The target is a DUF488 domain-containing protein from Methanoregulaceae, and the binder is a nanobody (VHH).

Target sequence: MLFTSSFTKSAKHPGAVSIARFPPDWYTGRCYFPLAPKPAMLQIGDWAGYRRRYREEILAPLDPDAVLRELGVEGADHDVVLLCFEKNRSHCHRGLVAEWLEKKTGIRVPELDNGPGIQSTLWDQDCR

Starting nanobody: EVQLVESGGGLVQAGGSLRLSCVASGIITDNNIMAWYRQPPGNERDWVATIYHTRIEYADSVKGRFTVSRDNAKNTLYLQMNSLEPEDTATYYCWDHKYKIWGQGTLVTVSS

A model of the two together, with the target as the first chain:
């Protein structure tokens, strides 16, 4: 299956795949840069602006079926888990990826459940 | 609170060189993602380059002409600009992702 999570929760997961432009220095796992934001997006200070740019510049050019194949979602020995930094995916590009894949392909891309979390409605601009 | 102050801008003829500095009032390390942006007169702010540890990425328009470096002991980020063109005329800004702060900018004018 395909999930989203954060580096804090899932960096050691055997199916971890970073979609950050600049993963933590200590991260040695797999990266999938076609889903990472461009460096120019990292300074955007409003979520609506960031979301619009990410959808237009990152998601729109991509073929969702090709992304699923390149991620290795089919036939994987373990779940594939897309990582970025934010605690809450509702204001993170991993959430935009999940929504885009669900809408385009009909698959479910839930956040990996690690027990009780603290939800935040504030965007802390930690996407990278 | 951390502040960033750019300096080294000025008037230079096409083909010339300038070195910009961005001094942070707080500690910066290799873990800080830092970047240079520029805003040409009457235009939006454009990305120039980003540094994180040993990784440096450049906008296509400046590759081979501009070089980013930093000196963490001096809390300073540098932009070496060579082979300057009139299209490089802009106010140059330093940005730090960790602190979410901009400098005040330094003006570079490249005359033909």
């Amino acid at each position: 299956m395909l999930f989203t999570s954060s580096f804090t929760k899932s960096a050691k997961h055997p199916g971890a795949v970073s979609i950050a432009r600049f993963p933590p220095d200590w991260y040695t796992g797999r990266c999938y840069f076609p889903l990472a934001p461009k460096p120019a997006m990292l300074q955007i200070g409003d979520w609506a602006g960031y979301r619009r740019r990410y959808r237009e510049e990152i998601l729109a050019p991509l073929d969702p079926d090709a992304v699923l194949r390149e991620l290795g979602v089919e036939g994987a020995d373990h779940d594939v888990v897309l990582l970025c930094f934010e605690k809450n995916r509702s204001h993170c590009h991993r959430g935009l990826v999940a929504e885009w894949l669900e809408k385009k392909t009909g698959i479910r891309v839930p956040e990996l459940d690690n027990g009780p979390g603290i939800q935040s409605t504030l965007w802390d601009q930690d996407c990278r | 609170e951390v502040q960033l102050v750019e300096s080294g801008g000025g008037l230079v003829q096409a083909g010339g060189s300038l070195r910009l500095s961005c001094v942070a009032s707080g500690i910066i390390t290799d873990n800080n993602i830092m970047a240079w942006y520029r805003q040409p007169p009457g235009n939006e702010r454009d990305w120039v380059a980003t540094i994180y540890h040993t990784r440096i990425e450049y906008a296509d328009s400046v590759k081979g002409r501009f070089t980013v470096s930093r000196d963490n002991a001096k809390n300073t980020l540098y932009l070496q600009m060579n082979s300057l063109e009139p299209e490089d005329t802009a106010t140059y800004y330093c940005w730090d992702h960790k602190y979410k702060i901009w400098g005040q900018g330094t003006l570079v004018t490249v005359s033909s």

Both the structures and the shifts in binding described here are computed, the latter by a model that judges predicted interfaces, and nothing has been measured. Residues are numbered sequentially along each chain as shown.

The first round takes the starting design as the incumbent, meaning the best design so far, and tests E57→G. E57 sits in CDR2 of the nanobody, where its side chain makes only marginal contact with the target's R21, F22 and P39. Glycine has no side chain to offer. The mutation is predicted to be strongly damaging, and the incumbent stays. The model cannot place the variant with confidence, so there are no new contacts to read. Glycine removes both the reach and the negative charge that glutamate holds near the target's positive R21, which may be the cost, although the loss is larger than such light contacts would suggest.

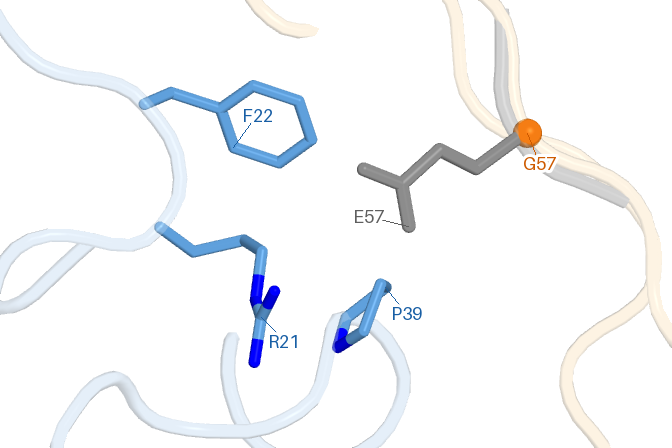
E57→G, with the old side chain in gray, the new residue in orange and the target's R21, F22 and P39 in blue, the variant being laid onto the earlier design's pose. These views use one predicted model apiece and draw its polar contacts as dashes; the text counts only contacts that most of the models share.

The next round stays in CDR2 with Y52→K. In the incumbent, Y52 is a busy residue: it packs against the target's F22 and R128, and its side chain hydrogen-bonds to both R128 and the backbone of D25. Lysine is long and flexible, and swaps an aromatic ring for a positive charge. This is predicted to be strongly damaging, so Y52 is kept. No reliable placement comes back for the variant. A likely reason is that lysine gives up the aromatic surface facing F22 and brings its charge close to R128, which is also positive.

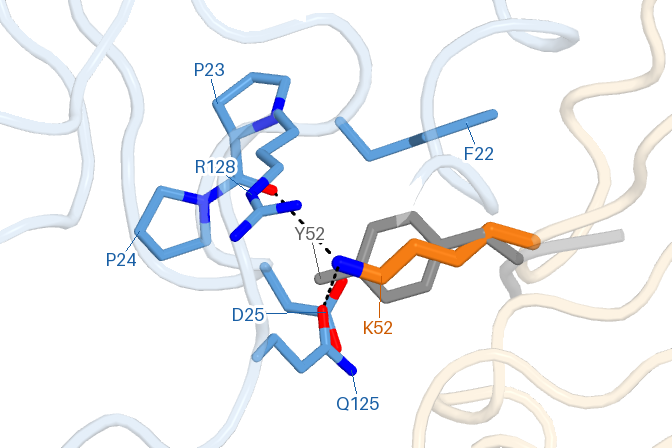
Y52→K, shown with the target's F22, P23, P24, D25, Q125 and R128.

Y52→I tests the same position from the other side. The incumbent's tyrosine still has the contacts just described, with F22, D25 and R128 of the target. Isoleucine is greasy and uncharged, so it avoids any clash of charges, but it has neither a ring nor a polar group. The model again expects a strongly damaging effect, and the incumbent is unchanged. The pose is too uncertain to interpret. Taken with the lysine result, this suggests that tyrosine matters for combining an aromatic face with a hydroxyl that can hydrogen-bond.

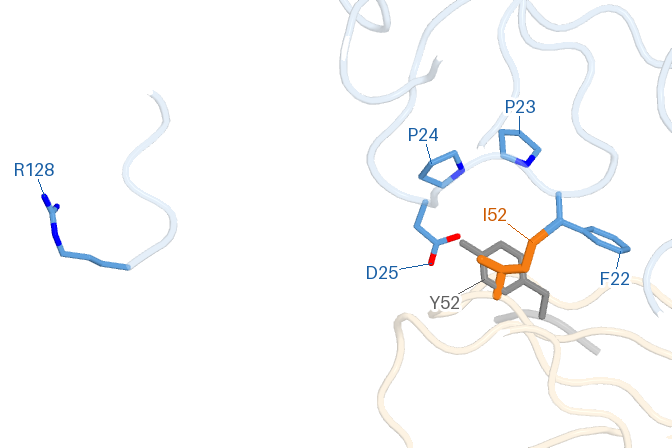
Y52→I, shown with the target's F22, P23, P24, D25 and R128.

One residue along, the mutation is H53→R. H53, also in CDR2, packs against the target's D25. Arginine is larger and carries a full positive charge, and D25 is negative, so on charge alone the two should attract. The change is nevertheless predicted to be strongly damaging, and H53 remains. With no trustworthy pose for the variant, the contacts do not explain why. Arginine's extra bulk could be the problem, but that is only a possibility.

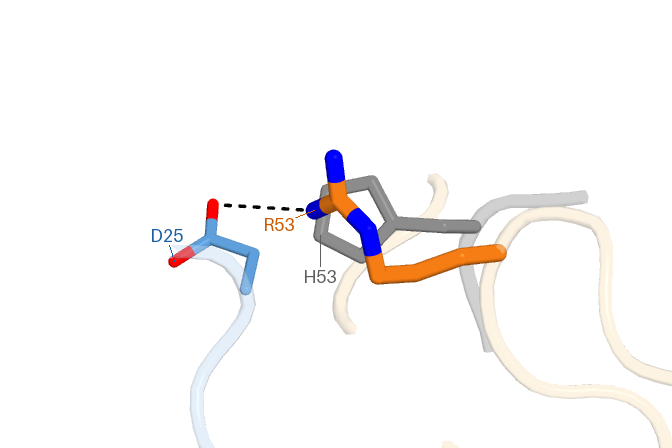
H53→R, shown with the target's D25.

R55→K is a gentler exchange, one long, positively charged side chain for another. In the incumbent, R55 of CDR2 only grazes the target's F22 and P23. The mutation is predicted to be tolerated, with binding about the same. Since it brings no gain, the incumbent keeps its arginine. The new lysine makes no lasting contact with the target, and because the arginine was contributing so little in this pose, there was probably little to lose.

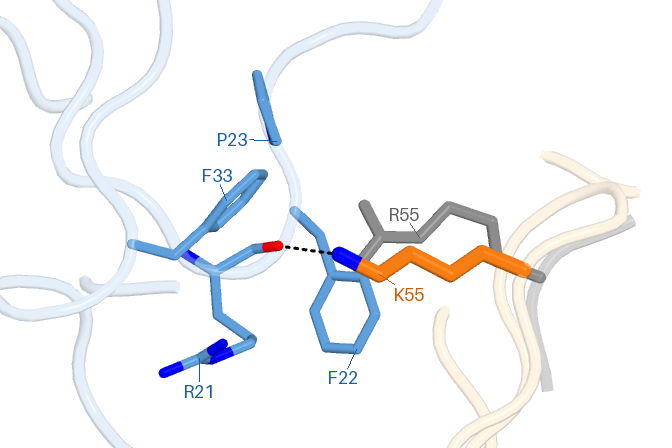
R55→K, shown with the target's R21, F22, P23 and F33.

The following round returns to position 57 with E57→D. The old glutamate has the same slight contacts as before, with the target's R21, F22 and P39. Aspartate keeps the negative charge but is shorter by one carbon. Even this small change is predicted to be strongly damaging, and E57 stays. The model settles on no dependable pose. Glycine lost charge and length together, whereas aspartate loses only length, so a negative charge alone does not seem to be enough here. It probably has to reach far enough as well.

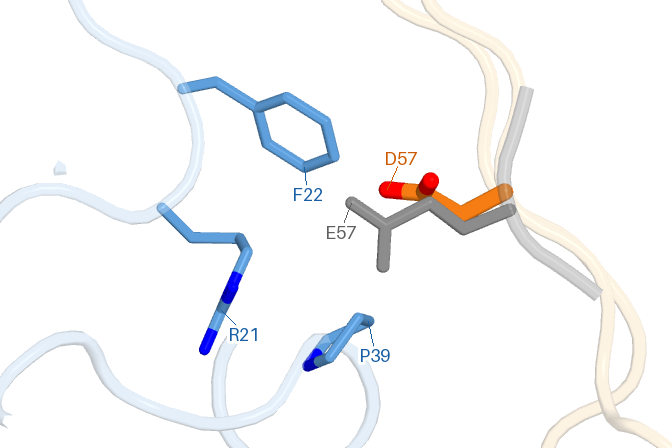
E57→D, shown with the target's R21, F22 and P39.

Attention moves to CDR3 with K100→V. In the incumbent, K100 packs on the target's Q125, and its side chain hydrogen-bonds to that residue's backbone. Valine is compact and nonpolar. The mutation is predicted to be strongly damaging, and the lysine is retained. The variant's pose is not reliable enough to describe. Valine cannot form a side-chain hydrogen bond, and it also removes a positive charge from a stretch of target that includes the acidic D124 and D126, so either loss could contribute.

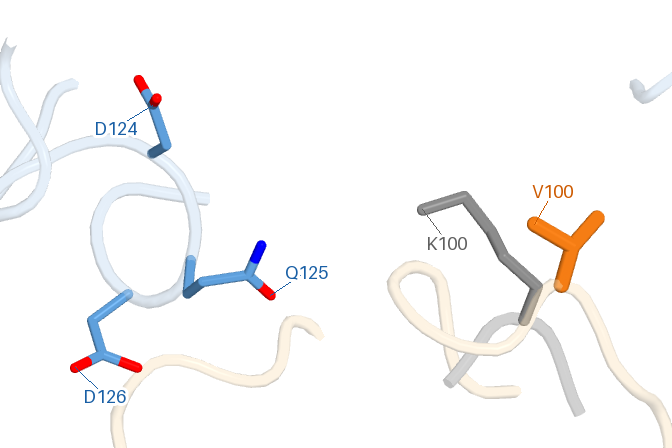
K100→V, shown with the target's D124, Q125 and D126.

Also in CDR3, H97→K replaces a histidine that packs against the target's L42, D126 and R128. Lysine is longer and firmly positive, and it arrives next to both an acidic residue and a basic one. It is predicted to be plainly advantageous, so H97→K is carried forward and the design bearing K97 becomes the incumbent. K97 forms a salt bridge with D126, hydrogen-bonds to the backbone of C127 and still packs on R128, while the contact with L42 is gone. Elsewhere, the binder's E57 now packs more firmly on F22. The likely reason is the pairing of opposite charges between K97 and D126.

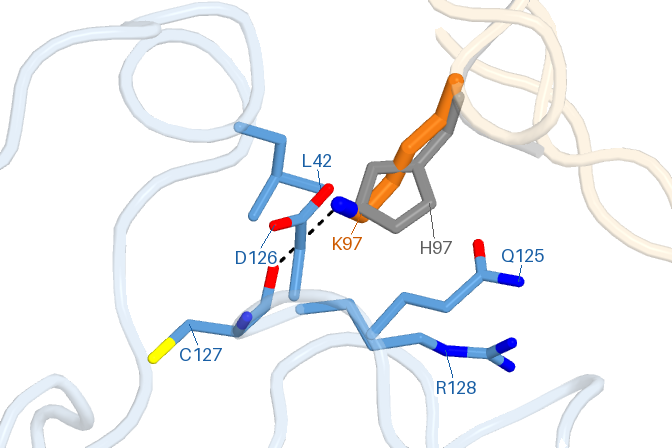
H97→K, shown with the target's L42, Q125, D126, C127 and R128.

With K97 in place, the next mutation is W95→M, again in CDR3. W95 lays its large aromatic side chain against the target's L42 and Q43. Methionine is also hydrophobic, but it is slimmer and has no ring. This is predicted to be strongly damaging, and W95 stays. The variant has no pose worth reading. Methionine probably covers less of the surface around L42 and Q43 than the broad tryptophan does.

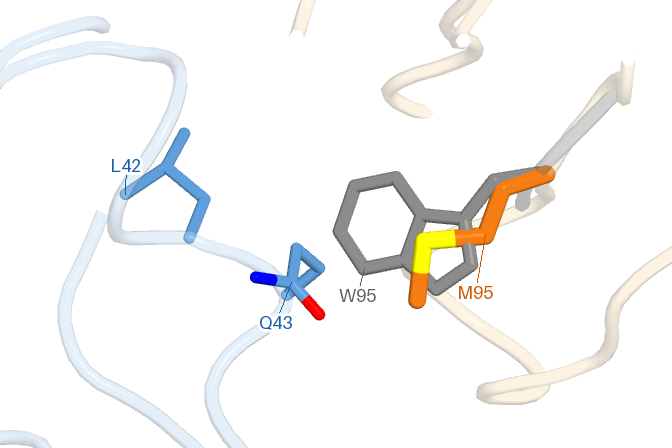
W95→M, shown with the target's L42 and Q43, the variant being laid onto the earlier design's pose.

T50→Y goes back to CDR2. T50 is a small residue that packs on the target's F22, and tyrosine would place a second aromatic ring near that phenylalanine. The model predicts a strongly damaging effect, and the incumbent keeps its threonine. Where the tyrosine would settle is unclear. One plausible reading is that the much larger side chain does not fit in the space threonine occupies.

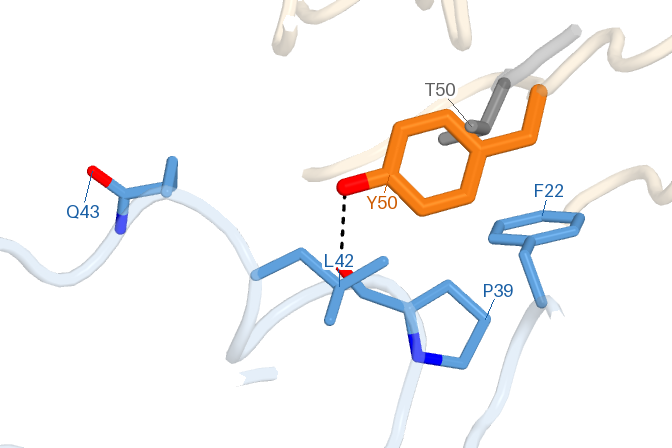
T50→Y, shown with the target's F22, P39, L42 and Q43.

K100→G tests the CDR3 lysine in its new setting. In the K97 design, K100 forms a salt bridge with the target's D126, and glycine removes the side chain altogether. The mutation is predicted to be strongly damaging, so K100 remains. G100 has no steady contact with the target. The loss of a positive charge beside an acidic residue fits this result, and it fits the earlier valine result too.

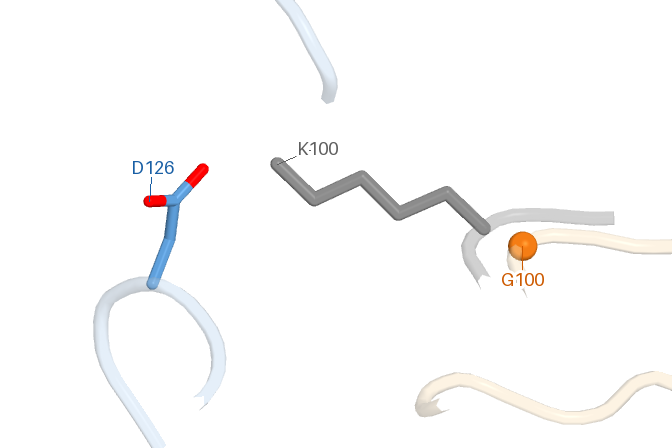
K100→G, shown with the target's D126.

H53→R now gets a second test, this time with K97 present. As before, H53 packs on the target's D25. The mutation is again predicted to be strongly damaging, and the histidine is kept. There is still no confident placement for the arginine, so the cause stays open. What the repeat adds is that the verdict does not depend on whether position 97 is histidine or lysine.

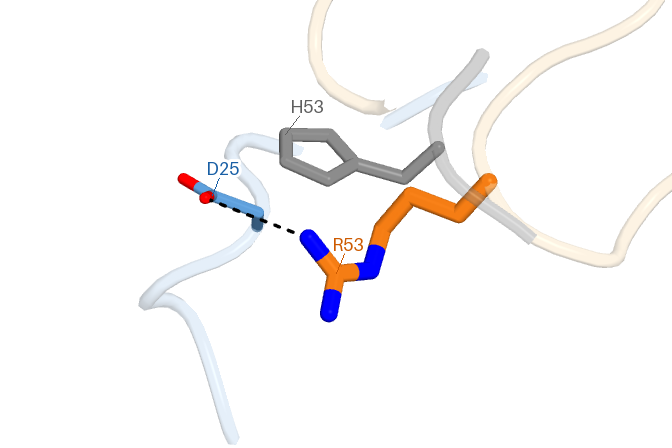
H53→R in the K97 design, shown with the target's D25.

N31→D lies in CDR1, at a residue with no steady contact with the target. Aspartate is almost the same size as asparagine but carries a negative charge. The mutation is predicted to be plainly advantageous, so it is carried forward, and the incumbent now holds both K97 and D31. D31 itself still has no steady contact. The differences appear in CDR3: K97 gains a hydrogen bond to the backbone of the target's Q125 and K100 packs on Q125, while both lysines lose their salt bridges with D126. These contacts do not explain the gain, and any effect of the new charge must be indirect or too weak to show up as a contact.

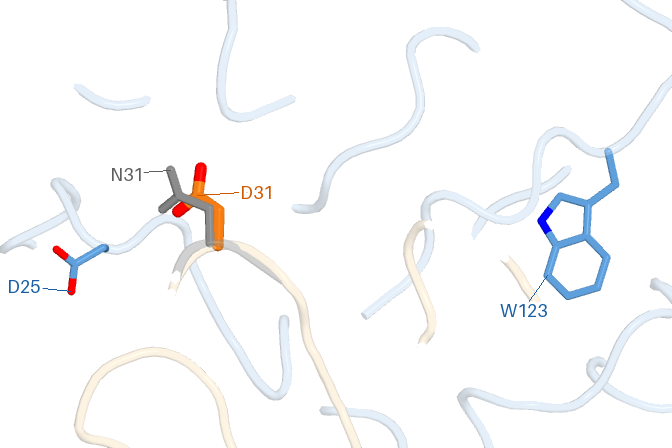
N31→D, shown with the target's D25 and W123.

In the updated incumbent, W95→Y exchanges one aromatic side chain for a smaller one. W95 still packs on the target's L42 and Q43. The mutation is predicted to be damaging, though by less than the most severe changes, and the tryptophan stays. Y95 holds on to Q43 but loses L42. K97 picks up L42 instead, with a hydrogen bond to its backbone, and E57 lets go of P39. Tyrosine's smaller ring system probably covers less of the target, which also fits the methionine result.

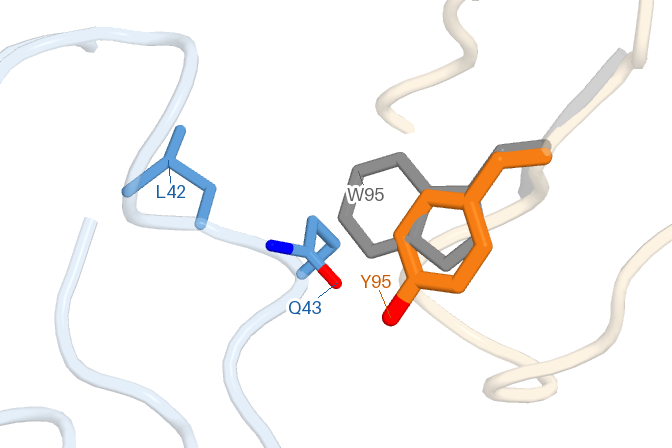
W95→Y, shown with the target's L42 and Q43.

T50→P revisits the CDR2 threonine that packs on the target's F22. Unlike tyrosine, proline is compact. It is predicted to be strongly damaging, and T50 is kept. Yet P50 packs on both F22 and P39, and K97 gains a hydrogen bond to the backbone of L42. On paper the interface looks richer, so the contacts do not account for the penalty, and neither does bulk.

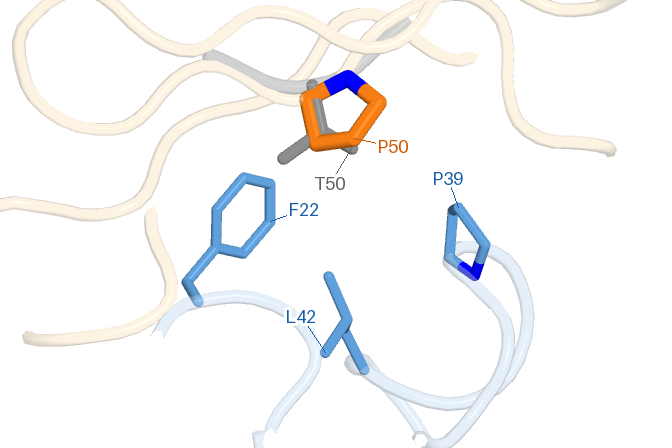
T50→P, shown with the target's F22, P39 and L42.

Position 55 comes up again with R55→T. In this incumbent R55 does more than it did at the start: it packs on the target's F22, and its side chain hydrogen-bonds to the backbone of P23. Threonine is short and uncharged. The mutation is predicted to be strongly damaging, so R55 stays. T55 still packs on F22 but has no hydrogen bond to P23, and K100 no longer packs on Q125. Threonine is probably too short to do arginine's job, whereas the tolerated lysine kept both length and charge.

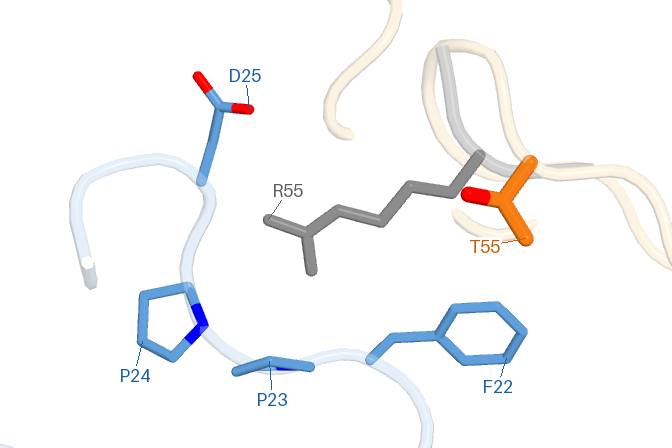
R55→T, shown with the target's F22, P23, P24 and D25.

E57→F puts a large aromatic residue where glutamate forms a salt bridge with the target's R21 and packs on F22 and P39. The predicted effect is strongly damaging, and the incumbent keeps E57. F57 packs on R21, F22 and P39, so contact survives but the salt bridge does not. Hydrophobic packing apparently cannot stand in for the lost negative charge.

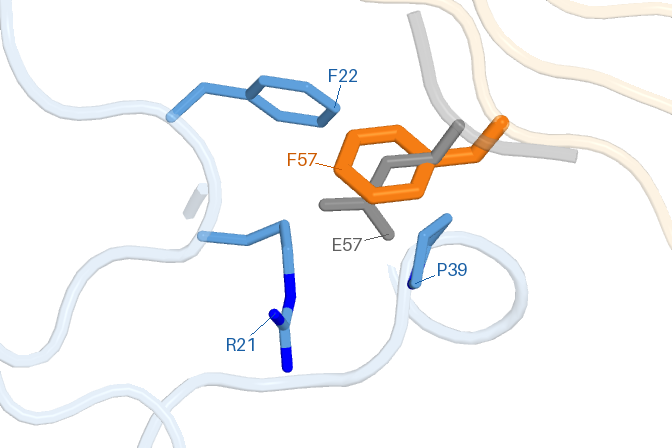
E57→F, shown with the target's R21, F22 and P39.

The best design overall is therefore the starting nanobody with N31→D/H97→K. It is predicted to bind far better than the start, with moderate confidence in its modelled interface.

Final nanobody: EVQLVESGGGLVQAGGSLRLSCVASGIITDDNIMAWYRQPPGNERDWVATIYHTRIEYADSVKGRFTVSRDNAKNTLYLQMNSLEPEDTATYYCWDKKYKIWGQGTLVTVSS

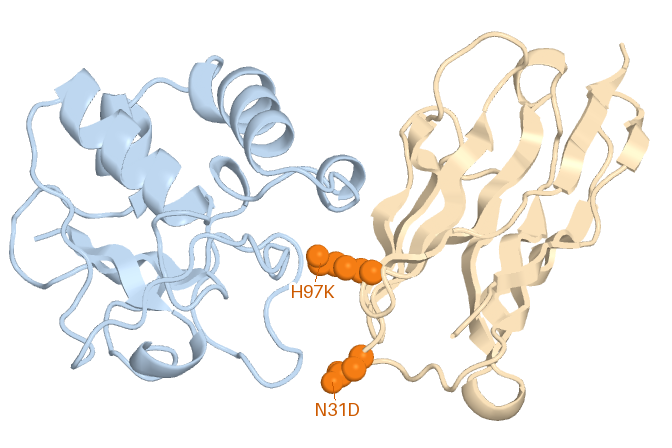
The whole final complex, with the target in pale blue, the binder in pale orange and the side chains that differ from the start as orange spheres.

What does this target want from a binder? In CDR2, the predictions favor a tyrosine at 52, which offers both a ring and a hydroxyl to F22, D25 and R128, and a glutamate at 57, long enough and negative enough to meet R21. They favor leaving H53 and T50 alone, since no replacement tried there was accepted, though the reasons remain unclear. Position 55 appears to need a long, positive side chain. Lysine was tolerated in the starting design but was not retested once R55 had gained firmer contacts.

In CDR3, the predictions favor a broad tryptophan at 95 against L42 and Q43, and lysines at 97 and 100 facing the stretch from D124 to R128, where acidic side chains and exposed backbone groups can receive them. Aspartate at 31 is favored too, but as an observation without a visible mechanism. I33, Y37, W47 and W102 also touch the target and were never varied, so their importance is untested.

The changes to avoid are those that shorten or neutralize E57, strip the charge from K100, or trim W95. Extra contacts alone are a poor guide: P50 and F57 both pack well against the target, and both are predicted to weaken binding badly.